The target is a transcriptional regulator of the Spx/MgsR family, or possibly one domain of it. Its binding site is mostly helical, with adjoining loops, and mixes charged, polar and nonpolar side chains.

Target sequence: MLKVYGIKNCNSMKKAFDLLNELGLQYEFHDYKKQGIDAESVKKWLDEKGADLILNKKGTTWKKLSEQEQQHALASEENLIETLVNHTSMIKRPVITDGTVKVVGFDEAQIRALK

The binder is an antibody Fv with a heavy chain (HC) and a light chain (LC), starting as: VH: EVQLLESGGRLVQPGGSLTLSCAASGFIVSLIPMSWLRQAPGKGLEWVSGINPEDGTTYYAASVKGRFTISRDNSKNTLYLQMNSLTADDTAVYYCAKLIRENGKLGGLTYWGQGTLVTVSS VL: DIQMTQSPSTLSASVGDRVNITCRASQSISNYLAWYQQKPGKAPKFLMYKASTLHTGVPSRFSGSGSGTEFTLTISSLQPDDFATYYCQHSYDPFFTFGQGTKVEIK

In silico complex, binder last:
Amino acid sequence: MLKVYGIKNCNSMKKAFDLLNELGLQYEFHDYKKQGIDAESVKKWLDEKGADLILNKKGTTWKKLSEQEQQHALASEENLIETLVNHTSMIKRPVITDGTVKVVGFDEAQIRALK
Amino acid sequence: EVQLLESGGRLVQPGGSLTLSCAASGFIVSLIPMSWLRQAPGKGLEWVSGINPEDGTTYYAASVKGRFTISRDNSKNTLYLQMNSLTADDTAVYYCAKLIRENGKLGGLTYWGQGTLVTVSS
Amino acid sequence: DIQMTQSPSTLSASVGDRVNITCRASQSISNYLAWYQQKPGKAPKFLMYKASTLHTGVPSRFSGSGSGTEFTLTISSLQPDDFATYYCQHSYDPFFTFGQGTKVEIK
Repeated sequence: MLKVYGIKNCNSMKKAFDLLNELGLQYEFHDYKKQGIDAESVKKWLDEKGADLILNKKGTTWKKLSEQEQQHALASEENLIETLVNHTSMIKRPVITDGTVKVVGFDEAQIRALK
Repeated sequence: EVQLLESGGRLVQPGGSLTLSCAASGFIVSLIPMSWLRQAPGKGLEWVSGINPEDGTTYYAASVKGRFTISRDNSKNTLYLQMNSLTADDTAVYYCAKLIRENGKLGGLTYWGQGTLVTVSS
Repeated sequence: DIQMTQSPSTLSASVGDRVNITCRASQSISNYLAWYQQKPGKAPKFLMYKASTLHTGVPSRFSGSGSGTEFTLTISSLQPDDFATYYCQHSYDPFFTFGQGTKVEIK
């Protein structure tokens, strides 16, 4: 069973849902706004894919941080996990898993490969 | 490492005002849920106020709502508690604390400062 | 507000004893409960959250159990360092409340 993590009102999420439905893939949606995220999941994602893939540096939430705040968040995995758990908008969306992370962000080719 | 240092506690007269400060190191106040707590001499712990880092929403215990204001200064990495209309019931050691969050819920007050004493007496 | 009631208020015990402290909530709080240890003149020390998840560095002789309205802190073999006052606290909503405390004293 695929799990899709993100929020409902986002262009990347709409594209991902539309493509998953087109492909006939079944999935469970995890809504960050309703359910948050736990540190264990974020740690697993960072261990599997790395901060460059998981962290949404292009979003306004990350860009509002001072250079010192950004440096602190990136200084260790523990700091980054804590930052992301408290600011889920800084996590790229969607994150799609099936036991392990399969897709980070909208990527049509990677989503089609889930079939 | 994580350190929290409260300051500003002193003797004040009833009806007076006071601002407490909590200087933080080892983490960034603007990114983390924070709270103020207090403990009257010989009494138990009482939560006073909290702030959600994500949207800035503030929360207050009924005993202080309308009189106290929690705020932060991100350039100084400092949390504040502005206390107005003080009464003898506000006499306590005041602590600031860092919270853990998991699955959107606040979990616990993981690190505490040493506390600062506020005495409200004529 | 959610009220938290601890029992007993005071507990006398010897080193090596198994100690149980109970915390009851006025409504269900699922597992959103934390425990703290406090010694005189010191700030509280965080022990665990989610009823049973130990904070880093807390000795394994401390354990927690329960959900809903009733929770227990257990110290499996009391050590000299464990004589202190213990507080429970709910985090079910943003308006936290603490139990009144349980003082663990030397018998």

Numbering runs sequentially along each chain, and residues without HC or LC belong to the target. All structures and binding changes here are computed, and none has been checked by experiment.

At the start, HC CDR1 lies against Leu65, Glu69, His72, Glu82, Asn86 and His87. HC CDR2 also meets His87, while HC CDR3 reaches Ile37, Asp38, Glu82 and Asn86. Each round makes one or more swaps in the template, the best design so far, and is judged against it.

What happens when HC phenylalanine 27 goes to asparagine, isoleucine 28 to threonine and glutamate 102 to asparagine? The variant scores below the template. In CDR1, HC Asn27 only grazes the target, as phenylalanine did, and HC Thr28 keeps Glu69 but loses His72. In CDR3, HC Asn102 removes a negative charge near Asp38 but also most of the packing there. Lost packing may outweigh the relief from repulsion.

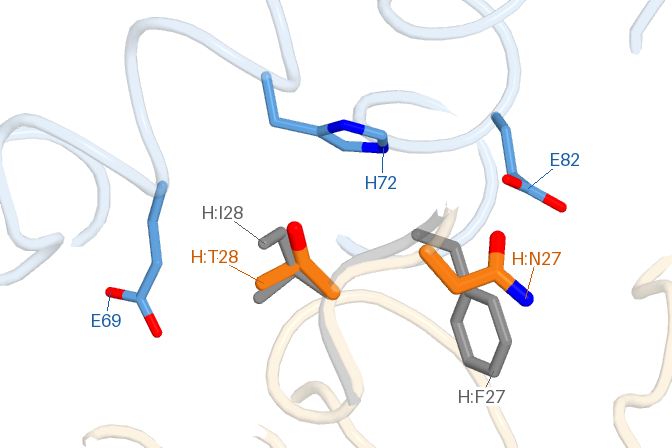
HC isoleucine 28 to threonine and phenylalanine 27 to asparagine near Glu69, His72 and Glu82, with old side chains gray, new ones orange and target residues blue. In every panel, a dashed line is a polar contact in that particular model; the description keeps to bonds found in a majority of the models.

How does HC isoleucine 28 to phenylalanine fare alongside glycine 104 to asparagine? The calculation favors the pair, which becomes the template. HC Phe28 adds Gln68 to the packing on Glu69 and His72, as suits a broad ring lying on a helix. Where glycine only brushed the target, HC Asn104 packs on Gln35 and hydrogen-bonds to the backbone of Lys34 and Gln35. Either swap could be responsible.

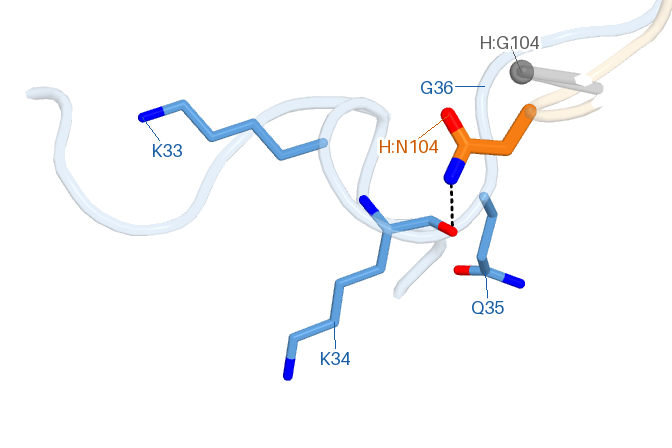
HC glycine 104 to asparagine beside Lys33, Lys34, Gln35 and Gly36.

What follows from HC isoleucine 32 to valine, leucine 99 to alanine and arginine 101 to glutamine? This is a better predicted binder, and all three swaps carry forward. HC Val32 still packs on Glu82, and HC position 99 has no lasting contact either way. HC Gln101 hydrogen-bonds to Asn86, where the template's arginine only packed. The HC Leu31 backbone shifts its bond from His87 to Asn86, while HC Asn104 loses its bonds to Lys34 and Gln35. Better pairing with the Asn86 amide may explain the gain.

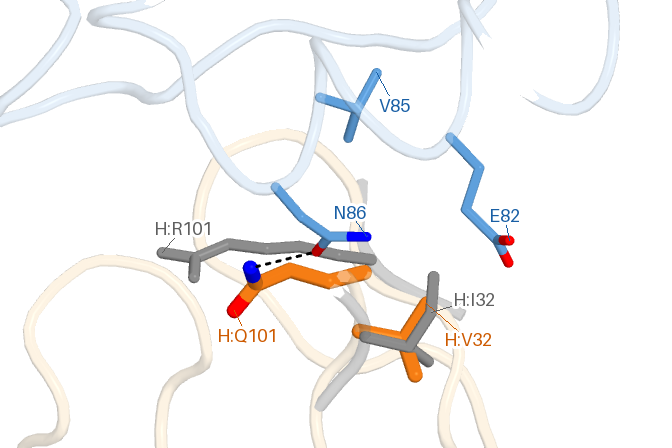
HC arginine 101 to glutamine and isoleucine 32 to valine near Glu82, Val85 and Asn86.

What about HC phenylalanine 28 to methionine with serine 30 to phenylalanine? They come out behind in the prediction. HC Met28 touches the same residues as the ring did. HC Phe30 packs on Leu65 and Glu69 but cannot supply serine's hydrogen bond to Glu69. HC Leu31 and HC Pro53 also stop packing on His87, suggesting that the added bulk unsettles its neighbors.

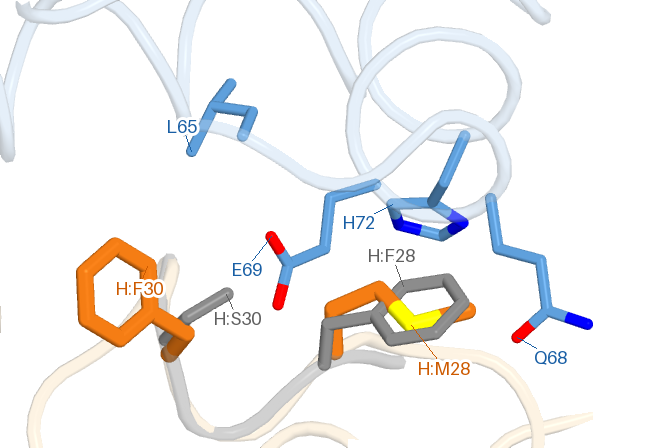
HC phenylalanine 28 to methionine and serine 30 to phenylalanine near Leu65, Gln68, Glu69 and His72.

What do HC valine 29 to isoleucine and glutamine 101 to tyrosine bring? The result is a poorer predicted binder. HC position 29 stays off the target. HC Tyr101 packs on Val85 and Asn86 but gives up the hydrogen bond to Asn86, and the backbone bonds from HC Ser30 to His87 and HC Leu31 to Asn86 disappear. Packing seems a poor substitute for these polar links.

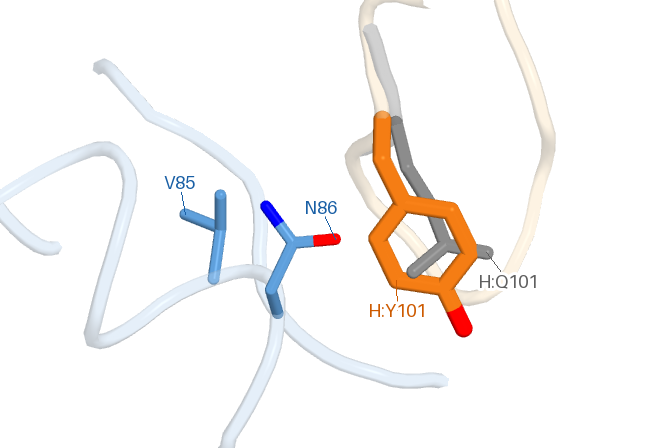
HC glutamine 101 to tyrosine beside Val85 and Asn86.

What does HC phenylalanine 28 to serine do alone? The calculation disfavors it. Serine hydrogen-bonds to His72 but gives up the ring's packing on Gln68, Glu69 and His72. CDR1 also loses backbone bonds to Asn86 and His87, so the ring probably helps seat the whole loop.

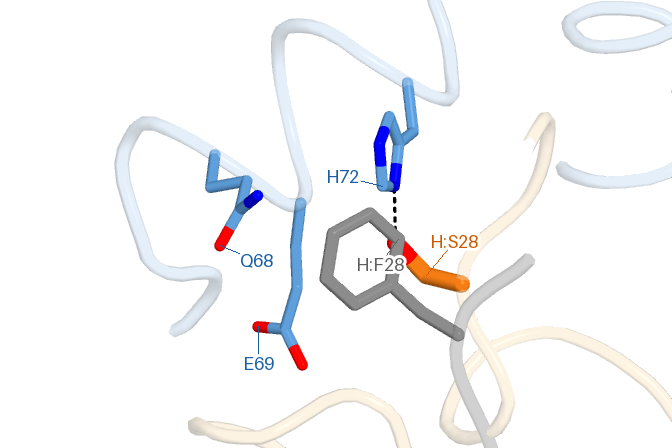
HC phenylalanine 28 to serine facing Gln68, Glu69 and His72.

Where do HC serine 30 to glutamine, proline 53 to leucine and glutamine 101 to threonine lead? The variant scores far below the template, although much survives. HC Gln30 still bonds to Glu69, HC Leu53 in CDR2 still packs on Asn86 and His87, and HC Thr101 still bonds to Asn86. However, HC position 30 loses its backbone bond to His87, HC Glu54 loses its bond to the Ser89 backbone, and nearby packing thins. These losses may contribute, but no single swap can be blamed.

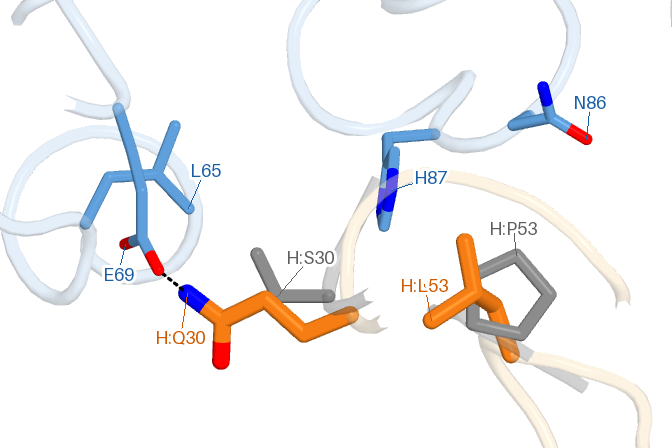
HC serine 30 to glutamine and proline 53 to leucine near Leu65, Glu69, Asn86 and His87.

How does the design respond to LC serine 30 to arginine? It scores about level, and the template stays. Neither side chain at this CDR1 position makes steady contact with the target, so the new charge apparently finds no partner.

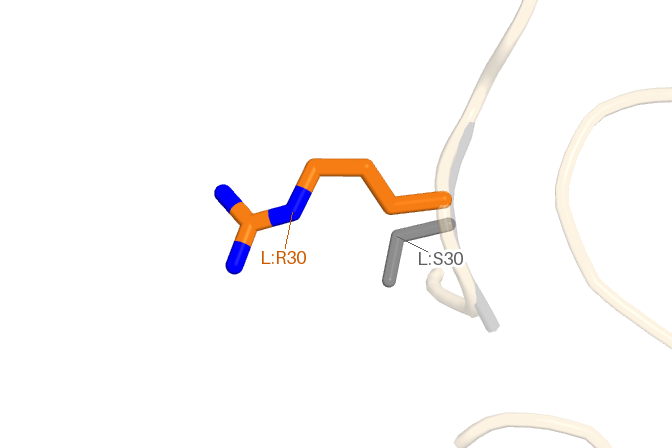
LC serine 30 to arginine, with no target residue close enough to draw.

And HC glycine 107 to leucine? It comes out ahead in the prediction and joins the template. Neither residue makes a lasting target contact, but elsewhere in CDR3, HC Asn104 regains its bond to the Lys34 backbone while leaving Gly36, and HC Glu102 packs on Asp38. Replacing a flexible glycine may steady the loop, though the contacts cannot establish that.

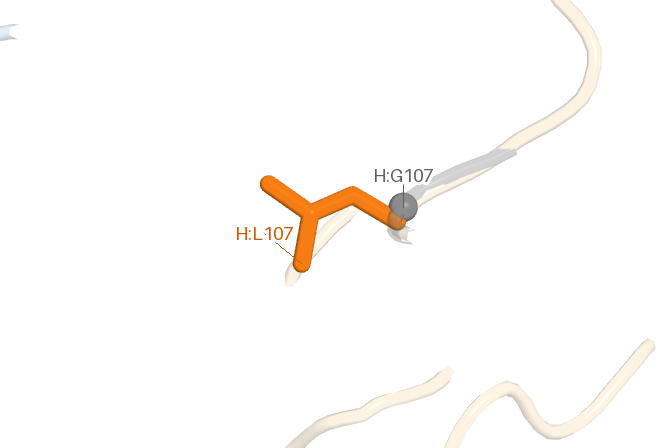
HC glycine 107 to leucine, with no target residue close enough to draw.

What comes of HC phenylalanine 28 to histidine with leucine 31 to lysine? The calculation strongly disfavors them and gives no reliable binding arrangement, so the new contacts are unknown. The template's HC Phe28 covers Gln68, Glu69 and His72, and HC Leu31 rests on Leu65 and His87. Making both positions more polar plausibly undermines that packing.

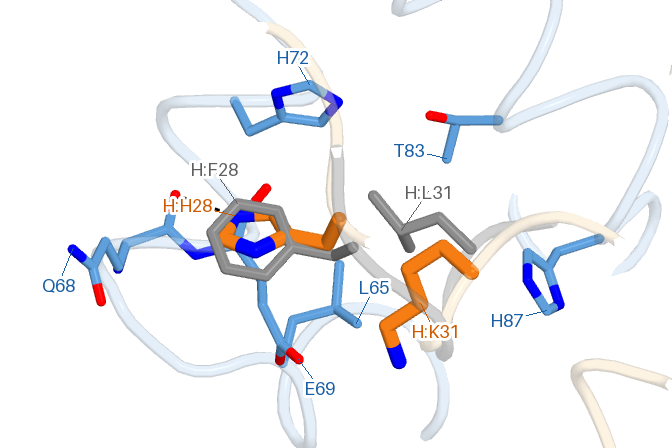
HC leucine 31 to lysine and phenylalanine 28 to histidine near Leu65, Glu69, His72 and His87.

What is the effect of HC proline 53 to glutamine? Predicted binding is essentially unchanged, and the swap is not kept. Glutamine preserves the packing on Asn86 and His87 and adds a bond to the Asn86 backbone, while HC Pro33 slips off Asn86. The gains and losses may cancel.

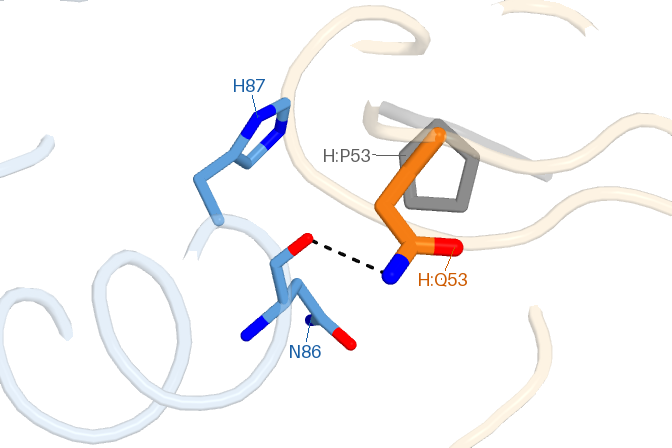
HC proline 53 to glutamine beside Asn86 and His87.

How does HC lysine 98 to arginine compare? It roughly ties in the prediction, so lysine stays. Both form a salt bridge with Glu82 from the base of CDR3, suggesting that either positive group serves.

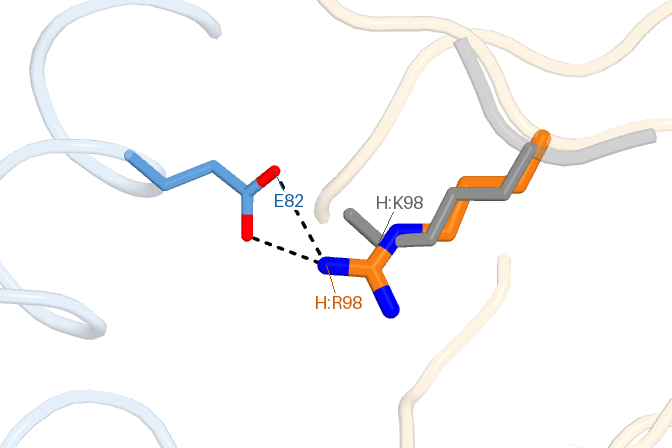
HC lysine 98 to arginine opposite Glu82.

What results from HC phenylalanine 28 to isoleucine, valine 29 to isoleucine and leucine 109 to phenylalanine? The set falls behind in the prediction. HC Ile28 holds Glu69 and His72 but misses Gln68, while HC positions 29 and 109 remain off the target. The smaller packing surface is a plausible cause, though the other swaps could affect loop shape.

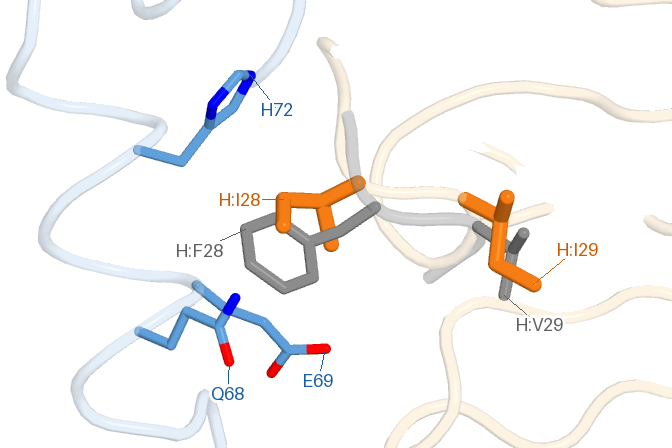
HC phenylalanine 28 to isoleucine and valine 29 to isoleucine near Gln68, Glu69 and His72.

How do HC phenylalanine 28 to tyrosine, leucine 31 to tyrosine and glutamate 102 to isoleucine turn out? This is a much poorer predicted binder, and it cannot be placed on the target with confidence. The tyrosines may crowd the surface that HC Phe28 and HC Leu31 covered. Isoleucine removes the charge near Asp38, but its side chain cannot hydrogen-bond, whereas HC Glu102 bonded to the Ala39 backbone. The cause remains uncertain.

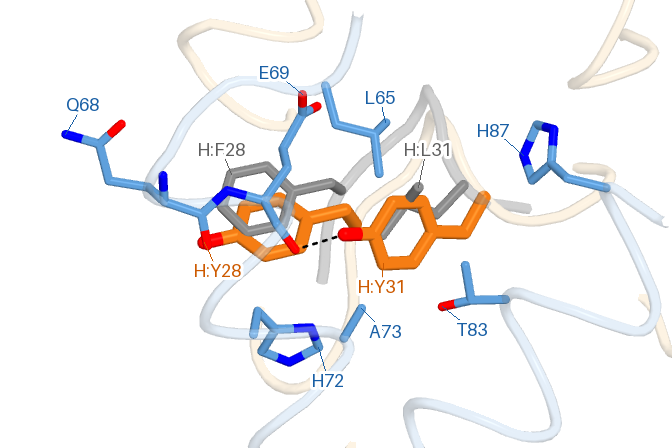
HC leucine 31 to tyrosine and phenylalanine 28 to tyrosine near Leu65, Glu69, His72 and His87.

The best design overall is the template from round nine, carrying HC Phe28, Val32, Ala99, Gln101, Asn104 and Leu107. It scores far above the start, and its modelled interface is confident.

Final sequences: VH: EVQLLESGGRLVQPGGSLTLSCAASGFFVSLVPMSWLRQAPGKGLEWVSGINPEDGTTYYAASVKGRFTISRDNSKNTLYLQMNSLTADDTAVYYCAKAIQENNKLLGLTYWGQGTLVTVSS VL: DIQMTQSPSTLSASVGDRVNITCRASQSISNYLAWYQQKPGKAPKFLMYKASTLHTGVPSRFSGSGSGTEFTLTISSLQPDDFATYYCQHSYDPFFTFGQGTKVEIK

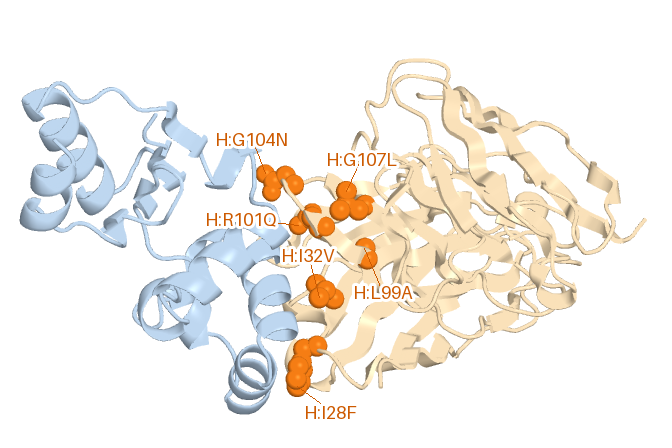
The final complex, with the target pale blue, the binder pale orange and side chains that differ from the start as orange spheres.

On this target, the predictions favor an interface carried by the heavy chain. CDR1 does best with phenylalanine at HC 28 across Gln68, Glu69 and His72, a small hydrogen-bond donor at HC 30 for Glu69, and leucine at HC 31 against Leu65 and His87. Glu82 suits either lysine or arginine at HC 98, and Asn86 and His87 accept proline or glutamine at HC 53.

In CDR3, the favored design has glutamine at HC 101 for Asn86, asparagines at HC 103 and 104 to bond with the target backbone between Lys33 and Asp38, and leucine in place of glycine at HC 107. The predictions argue against shrinking HC 28 and, less certainly because those swaps come in groups, against bulk at HC 30, charge or bulk at HC 31, and trading the hydrogen bond at HC 101 for packing.